# Side-chain swaps in a nanobody against a Streptomyces cupin

The target is a cupin type-2 domain-containing protein from an unclassified Streptomyces, possibly a single domain of it.

Target sequence: MRFANGDTYRFAAYWDCLPGGPCRGNHYHLDKTEVMFVISGELRAAYYDLDTGQRFDTVLVAGDLVTVHPRLVHSYMALSPTQVVEVASHAYSPSDTHPYVLL

Starting nanobody, numbered sequentially rather than by an antibody scheme: QVQLQESGGGLVQAGESLRLSCAASGGTFSNYVMGWFRQAPGKEREFVASISSSGYALYAMDFVKGRFTISRDNSKNTLYLQMNSLKPEDTAVYYCAAHRGTVVFNRPSKYDYWGQGTQVTVSS

Predicted starting complex, target first:
């Protein structure tokens, strides 16, 4: 399967997580756009849009594809063993990773 | 709460363009992520494109291939889908959808509000 076709991305990552482990994310970026695809598993997700003030919680499952735009706080906790692939407009940057706890 | 009405469908020849519109009422349009889905006879409803209130878009990969552009005008409470280089396989009922929130999804089950659909028929 192909996703994010026709856009320019400079970084790709694979990650996994298990129930009972630490949350992933709990941050936002000022410049980075990410497109995330859930390969397998079940992932509790929390989002907070810094521009609109809206919070949104959901469960992501296999086949889900989401865009995480700049200034969108995002946090994930595995509900079952989960595998994810993502692409991003920018490489990882510690200086553009801003902590914000949601989960 | 929010009500959605699609328009702009019709019969066109392969290679032509068509612009779909979706008028939203009964809610604050800027609180919603908006999307387009389509359903051909005998097939499951499939994702076309989605756009956040701030303009961040997600497109289906396989059949869109730069031919379709989603946009929205928050001042007119209207969502658009510009469809260029239409092919017979684009023949379907096109649905406008919305969910309250900020995250752009491809999965229909994340969308709470749906229009009645507009038919697009592309002849060869």
């Amino acid at each position: 399967m192909r996703f994010a076709n026709g856009d320019t991305y400079r970084f790709a990552a694979y990650w996994d997580c298990l129930p009972g482990g630490p949350c992933r994310g709990n941050h936002y970026h000022l410049d980075k756009t990410e497109v995330m695809f859930v390969i397998s598993g079940e992932l509790r997700a929390a989002y907070y849009d810094l521009d609109t003030g809206q919070r949104f919680d959901t469960v992501l499952v296999a086949g889900d594809l989401v865009t995480v735009h700049p200034r969108l706080v995002h946090s994930y906790m595995a509900l079952s063993p989960t595998q994810v692939v993502e692409v991003a407009s920018h490489a990882y940057s510690p200086s553009d990773t801003h902590p914000y706890v949601l989960l | 709460q929010v009500q959605l009405q699609e328009s702009g469908g019709g019969l066109v020849q392969a290679g032509e363009s068509l612009r779909l519109s979706c008028a939203a009422s009964g809610g604050t349009f800027s609180n919603y992520v908006m999307g387009w889905f389509r359903q051909a006879p005998g097939k499951e409803r499939e994702f076309v494109a989605s756009i956040s209130s701030s303009g961040y878009a997600l497109y289906a990969m396989d059949f869109v291939k730069g031919r379709f552009t989603i946009s929205r005008d928050n001042s007119k409470n209207t969502l658009y889908l510009q469809m260029n280089s239409l092919k017979p396989e684009d023949t379907a009922v096109y649905y406008c959808a919305a969910h309250r929130g900020t995250v752009v999804f491809n999965r229909p089950s994340k969308y709470d509000y749906w229009g009645q659909g507009t038919q697009v028929t592309v002849s060869s």

All structures and binding effects described here are computed, and none has been measured.

## The binder's CDR3 and neighbouring CDR2

The first mutant, F105→L, replaces a CDR3 ring that lies against the target's F56, T58, L60 and V66. When this swap is applied, contact with the target should strengthen, and it becomes the running best. Leucine only grazes target F56, L65 and V66, and binder N31 loses its hydrogen bond to target Q54. The contacts do not explain the gain, though a smaller side chain may let the loop settle more easily.

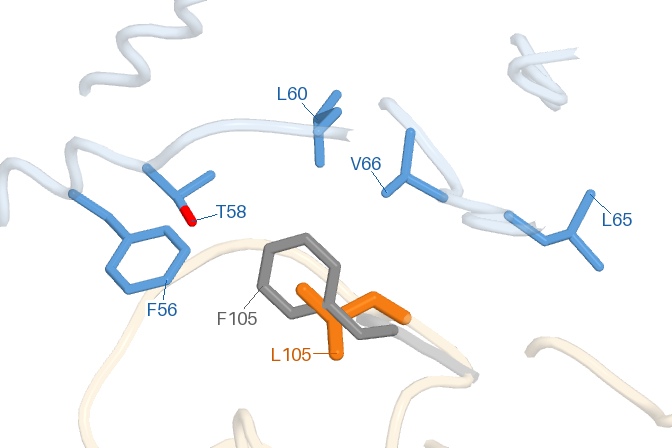
F105→L near target F56, L65 and V66, with the old side chain gray, the new one orange and target residues blue. Each close-up shows one of several predicted models, with close polar atoms joined by dashes; the text follows the consensus of the predictions, so the two can differ.

V104→W alters a CDR3 residue whose backbone hydrogen-bonds to that of target T67. The variant is predicted to bind less tightly than the running best. No reliable placement emerges, perhaps because the indole is too bulky for the backbones to pair.

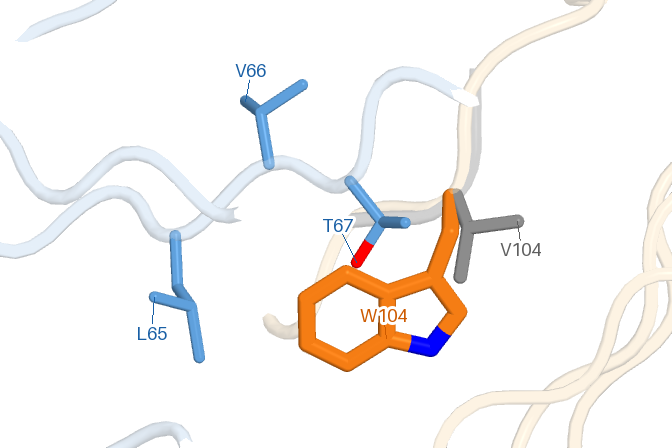
V104→W beside target L65, V66 and T67.

S52→L changes a CDR2 serine with no consistent target contact. It would seem that the swap leaves predicted affinity lower. The binding geometry becomes uncertain, so contacts offer no explanation; leucine might crowd the binder's own loops.

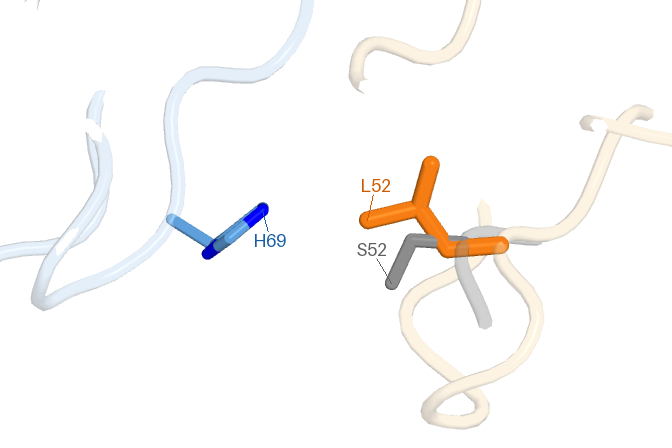
S52→L with target H69.

In CDR3, R107 rests on target D64, forms a salt bridge with it and hydrogen-bonds to the backbone of target A62. In the R107→L variant, the predicted interaction is greatly weakened. The model finds no dependable arrangement, plausibly because leucine supplies neither the charge nor the hydrogen-bond donors.

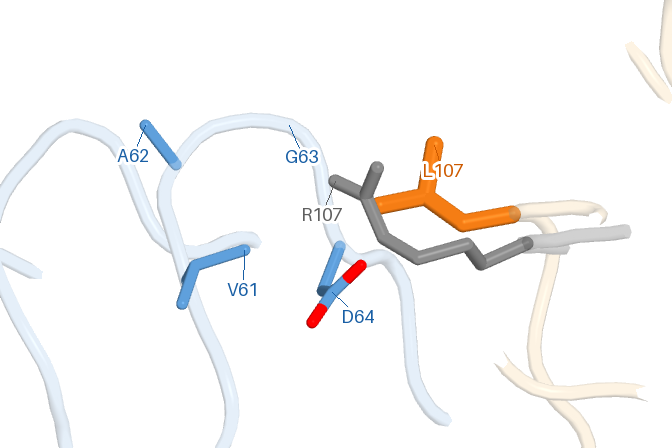
R107→L alongside target V61 through D64.

## The target's L65–T67 strand and adjoining loop

A57→T replaces a CDR2 alanine that just brushes target T67. With this swap, contact with the target should strengthen, and it is carried forward. The threonine's backbone hydrogen-bonds to target T67, while binder T102 gains a hydrogen bond to target D49. A β-branched residue may favor an extended backbone suited to this strand.

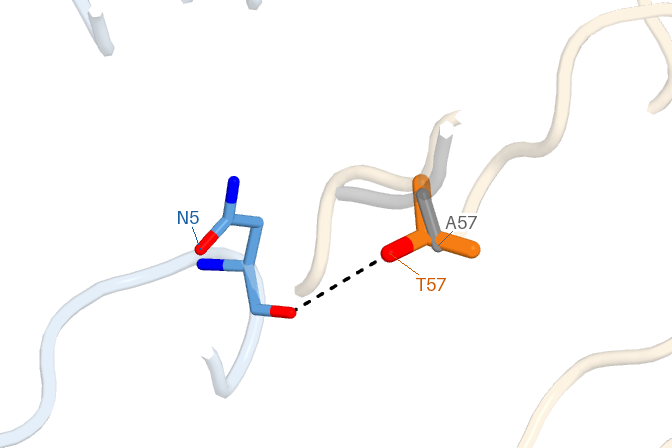
A57→T with target N5.

N106→Q lengthens a CDR3 residue that lies against target D64 and L65, hydrogen-bonds to the backbone of target G63 and L65, and pairs its own backbone with L65. The complex is predicted to be far weaker than that of the running best. Glutamine keeps the G63 bond and touches target M1 and L65, but its hydrogen bonds to L65 vanish, as does binder T102's bond to target D49. New contacts elsewhere, including a salt bridge from binder D62 to target R2, do not compensate. The extra methylene probably puts the amide out of register.

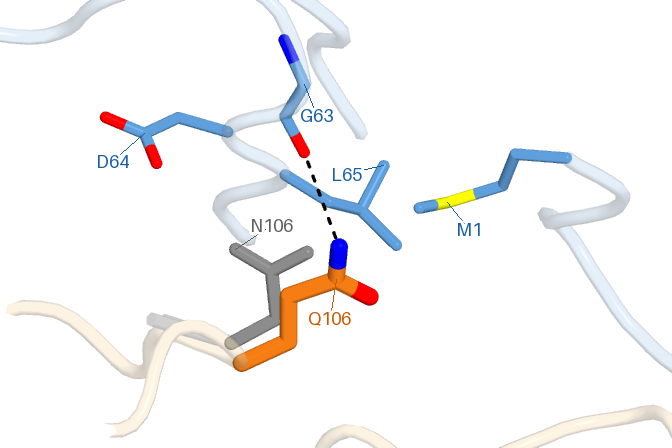
N106→Q among target M1, G63, D64 and L65.

Y56→R removes a CDR2 ring that sits against target H69 and P70. The swap appears to leave predicted affinity much lower. The nanobody can no longer be placed with confidence, which suggests that a flexible, charged chain is a poor substitute for a flat ring here.

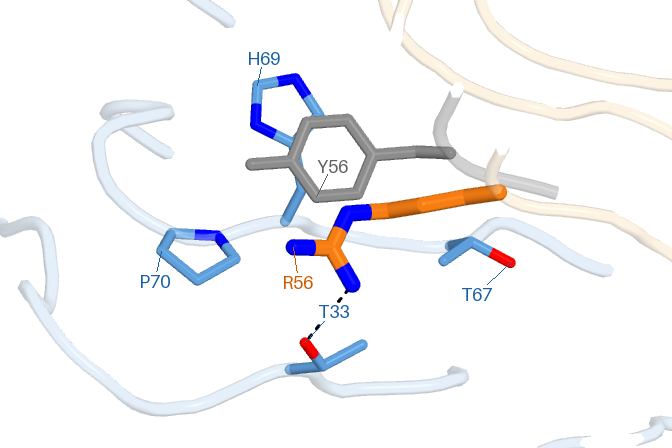
Y56→R near target T67, H69 and P70.

T102→S trims a CDR3 residue that touches and hydrogen-bonds to target D49. In this variant the modelled interaction is strengthened, making it the running best. Serine keeps both contacts and adds a hydrogen bond from its backbone to target H69, while binder V103 reaches target L72. Losing the methyl may let the loop sit closer.

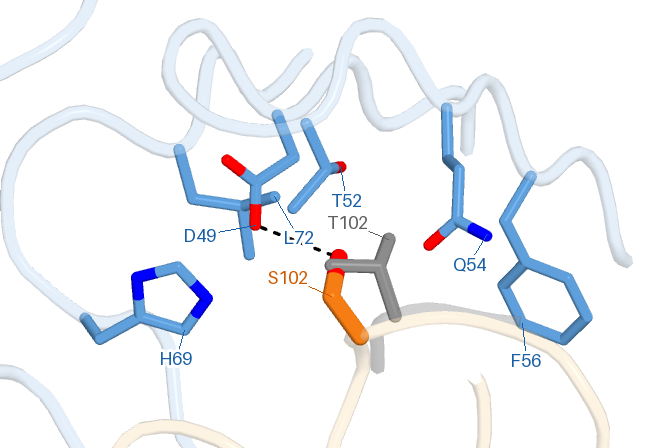
T102→S among target D49, Q54, H69 and L72.

V104→Y returns to the valine that rests on target T67 and pairs with its backbone. When this swap is applied, contact with the target should weaken sharply. As with tryptophan, no trustworthy complex emerges, again suggesting too little room for a large ring.

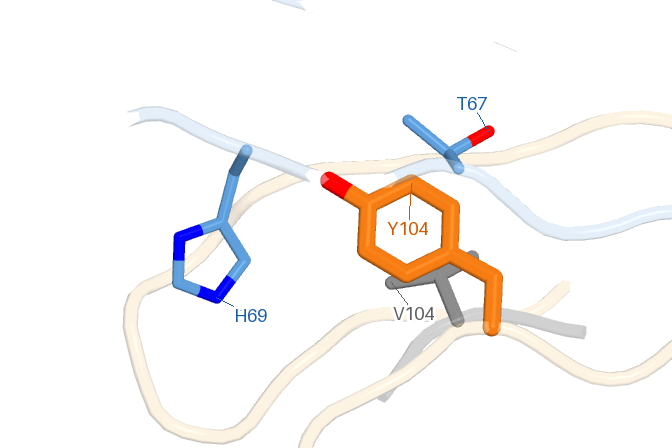
V104→Y beside target T67 and H69.

## The target face around D49, F56 and T58

H99→K changes a CDR3 histidine that has no stable target contact in the running best. The variant is predicted to bind more tightly and takes over as the running best. Lysine lies against target F56 and binder L58 gains contact with target V66, although binder S102 loses its packing on target D49 and its bond to H69. The long aliphatic stem probably reaches the phenyl ring more readily than histidine does.

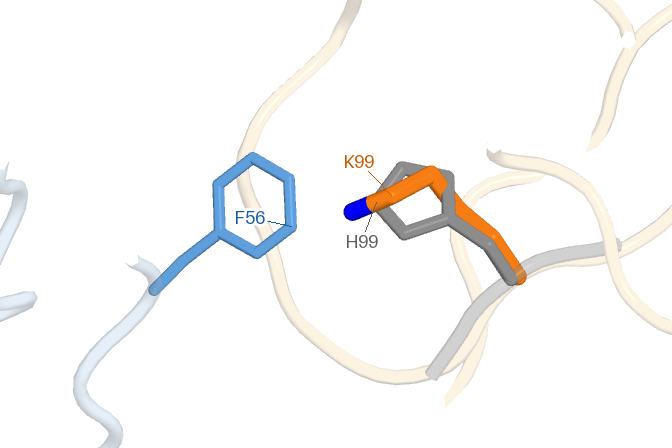
H99→K with target F56.

K110→Q replaces a CDR3 lysine that hydrogen-bonds to target T58. Predicted affinity would seem to stay about where it was, so lysine remains. Glutamine makes the same bond, implying that a polar partner matters more here than charge.

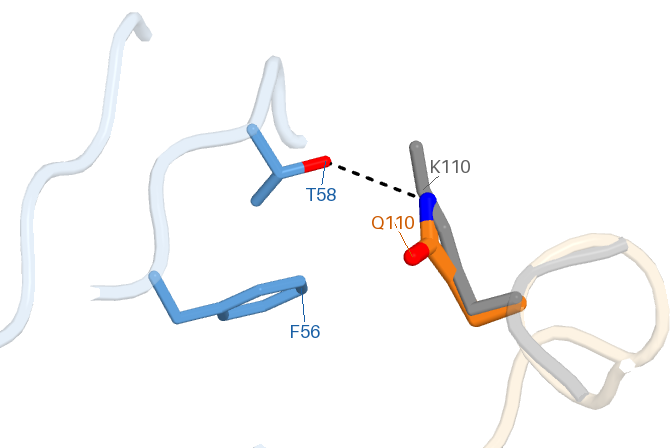
K110→Q near target F56 and T58.

S102→A removes the binder hydroxyl that bonds to target D49. The predicted interaction is weakened. Alanine touches D49 but cannot donate a side-chain hydrogen bond to its carboxylate, the likely cause of the loss.

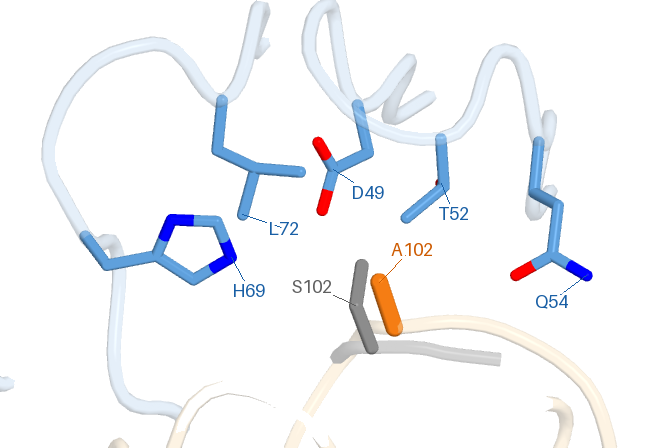
S102→A among target D49, T52, Q54 and H69.

L105→V shortens the leucine that now sits against target F56 and V66. With this swap, contact with the target should weaken greatly. Valine touches only V66; binder L58 loses its own contact there, while binder K110 gains a bond to the backbone of target V59. Valine seems too short to span the hydrophobic patch, so smaller is not simply better.

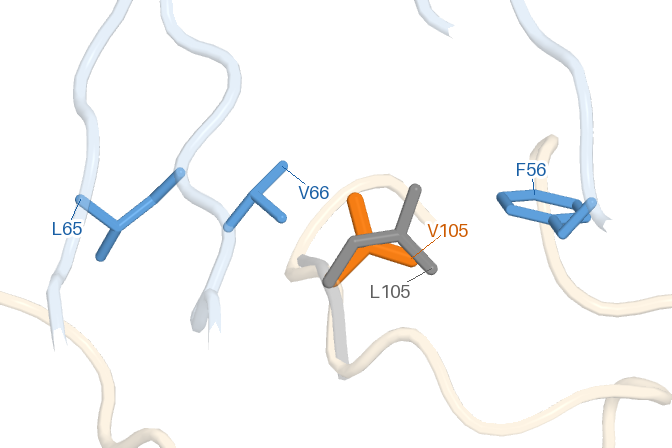
L105→V beside target F56, L65 and V66.

## The target's H69 loop and the surroundings of D64

Y56→H puts a smaller ring in place of the binder tyrosine lying on target H69 and P70. The variant is predicted to bind about as tightly as the running best, which keeps tyrosine. Histidine retains the H69 contact without P70. Set beside the arginine mutant, this suggests that a ring against H69 is what counts.

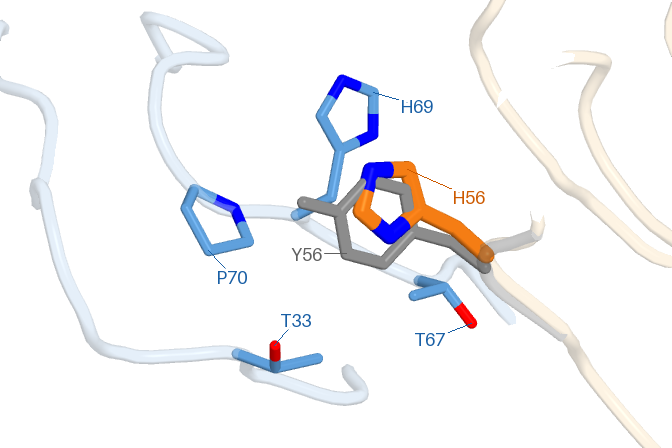
Y56→H near target T67, H69 and P70.

R107→Y replaces the arginine that touches and salt-bridges target D64 and now hydrogen-bonds to the backbone of target V59. It would seem that predicted affinity falls far lower. Tyrosine bonds to target T58 and lies against L60 and D64, while binder L58 loses target V66. Like leucine, tyrosine is uncharged, pointing to the salt bridge as the important loss.

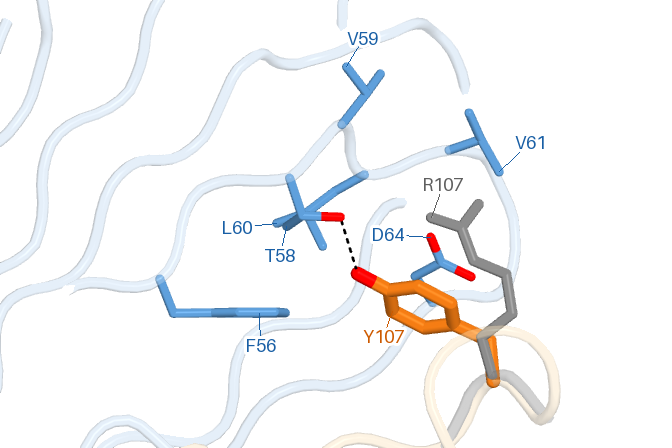
R107→Y among target T58, V59, L60 and D64.

V104→L modestly enlarges the residue paired with the backbone of target T67. The modelled interaction is essentially preserved, and valine stays. Leucine keeps the pairing and packs against T67, with small contact changes nearby. The position apparently accepts a moderate aliphatic group, unlike the two aromatics.

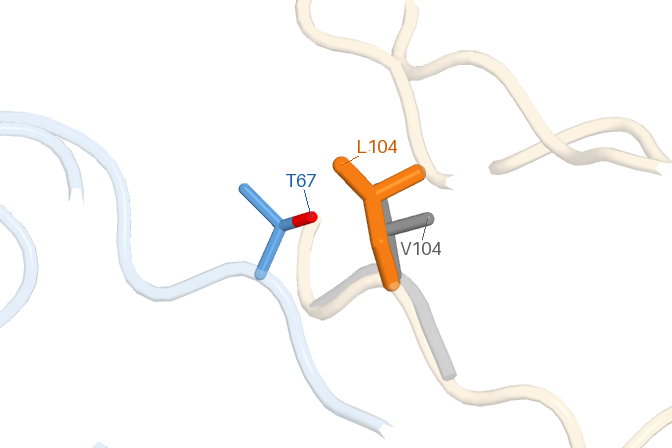
V104→L with target T67.

S102→T restores the original residue where serine hydrogen-bonds to target D49. Contact with the target should persist about unchanged, and serine is retained. Threonine keeps the bond and packs against D49, while binder L58 loses target V66. Serine's earlier advantage does not recur alongside binder K99, so the hydroxyl looks more important than which residue carries it.

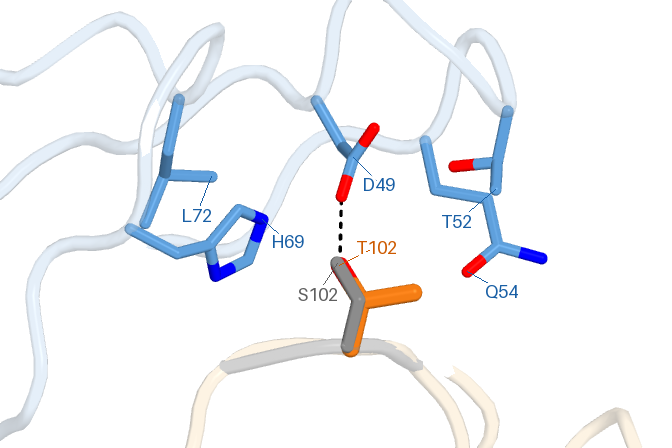
S102→T among target D49, T52, Q54 and H69.

N106→R replaces the asparagine that hydrogen-bonds to the backbone of target G63 and L65. The variant is predicted to bind far less tightly than the running best. The nanobody shifts, arginine merely rests on L65, and binder T57 loses its backbone bond to target T67. Together with glutamine, this suggests that the site needs asparagine's short reach.

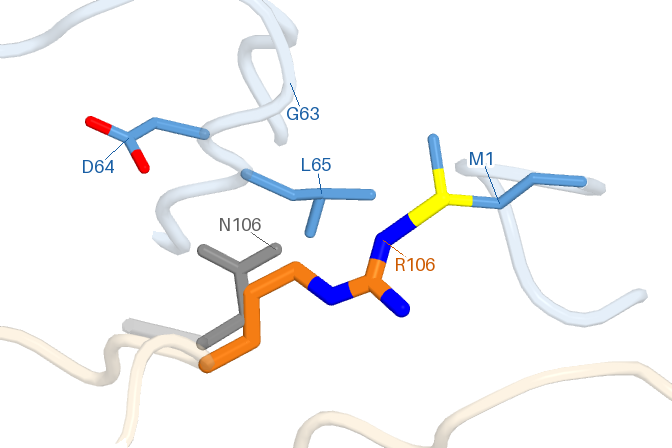
N106→R among target M1, G63, D64 and L65.

L105→W enlarges the leucine lying on target F56 and V66. Predicted affinity would seem to end up lower. Tryptophan spreads over target F56, T58, L60, D64 and V66 and hydrogen-bonds to D64, but binder K99, R107 and K110 lose their packing on F56, packing on D64 and bond to T58, respectively. The indole probably makes its contacts at its neighbours' expense.

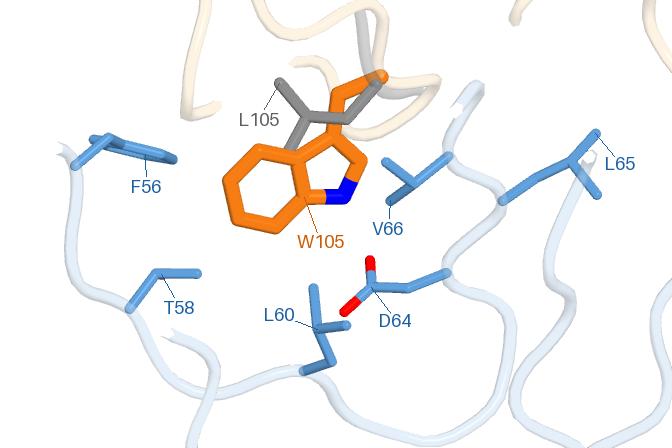
L105→W among target F56, T58, L60, D64 and V66.

## The interface as a whole

The best design carries A57→T + H99→K + T102→S + F105→L. It is predicted to bind far better than the starting nanobody, with a confidently modelled interface in which binder T57 also hydrogen-bonds to target D7.

Final sequence: QVQLQESGGGLVQAGESLRLSCAASGGTFSNYVMGWFRQAPGKEREFVASISSSGYTLYAMDFVKGRFTISRDNSKNTLYLQMNSLKPEDTAVYYCAAKRGSVVLNRPSKYDYWGQGTQVTVSS

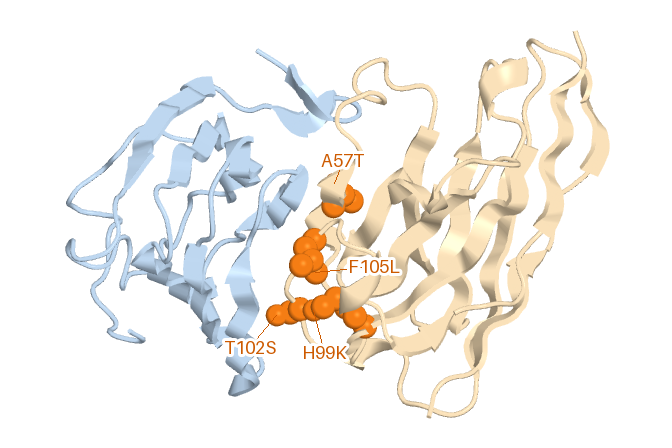
The final complex, with the target pale blue, the binder pale orange and side chains that differ from the start shown as orange spheres.

The predictions favor a CDR3 that pairs its backbone with target L65 and T67. Along this stretch they call for valine or leucine at binder 104, leucine at 105 to bridge target F56 and V66, asparagine at 106 for the backbone of target G63 and L65, and arginine at 107 opposite target D64. Nearby, they favor lysine at binder 99 against target F56, a small hydroxyl residue at 102 for target D49, and lysine or glutamine at 110 for target T58. In CDR2 they prefer threonine at 57 and a ring at 56 facing target H69. Binder L58, Y59 and V103 also pack against the target but are untested.

The same predictions argue against large aromatics at binder 104 and 105, valine at 105, longer side chains at 106, and losing the charge at 107 or the hydroxyl at 102. They also disfavor arginine at 56 and leucine at 52. Throughout, side chains that fit while preserving the backbone pairing and the salt bridge fare better than those that merely touch more of the target.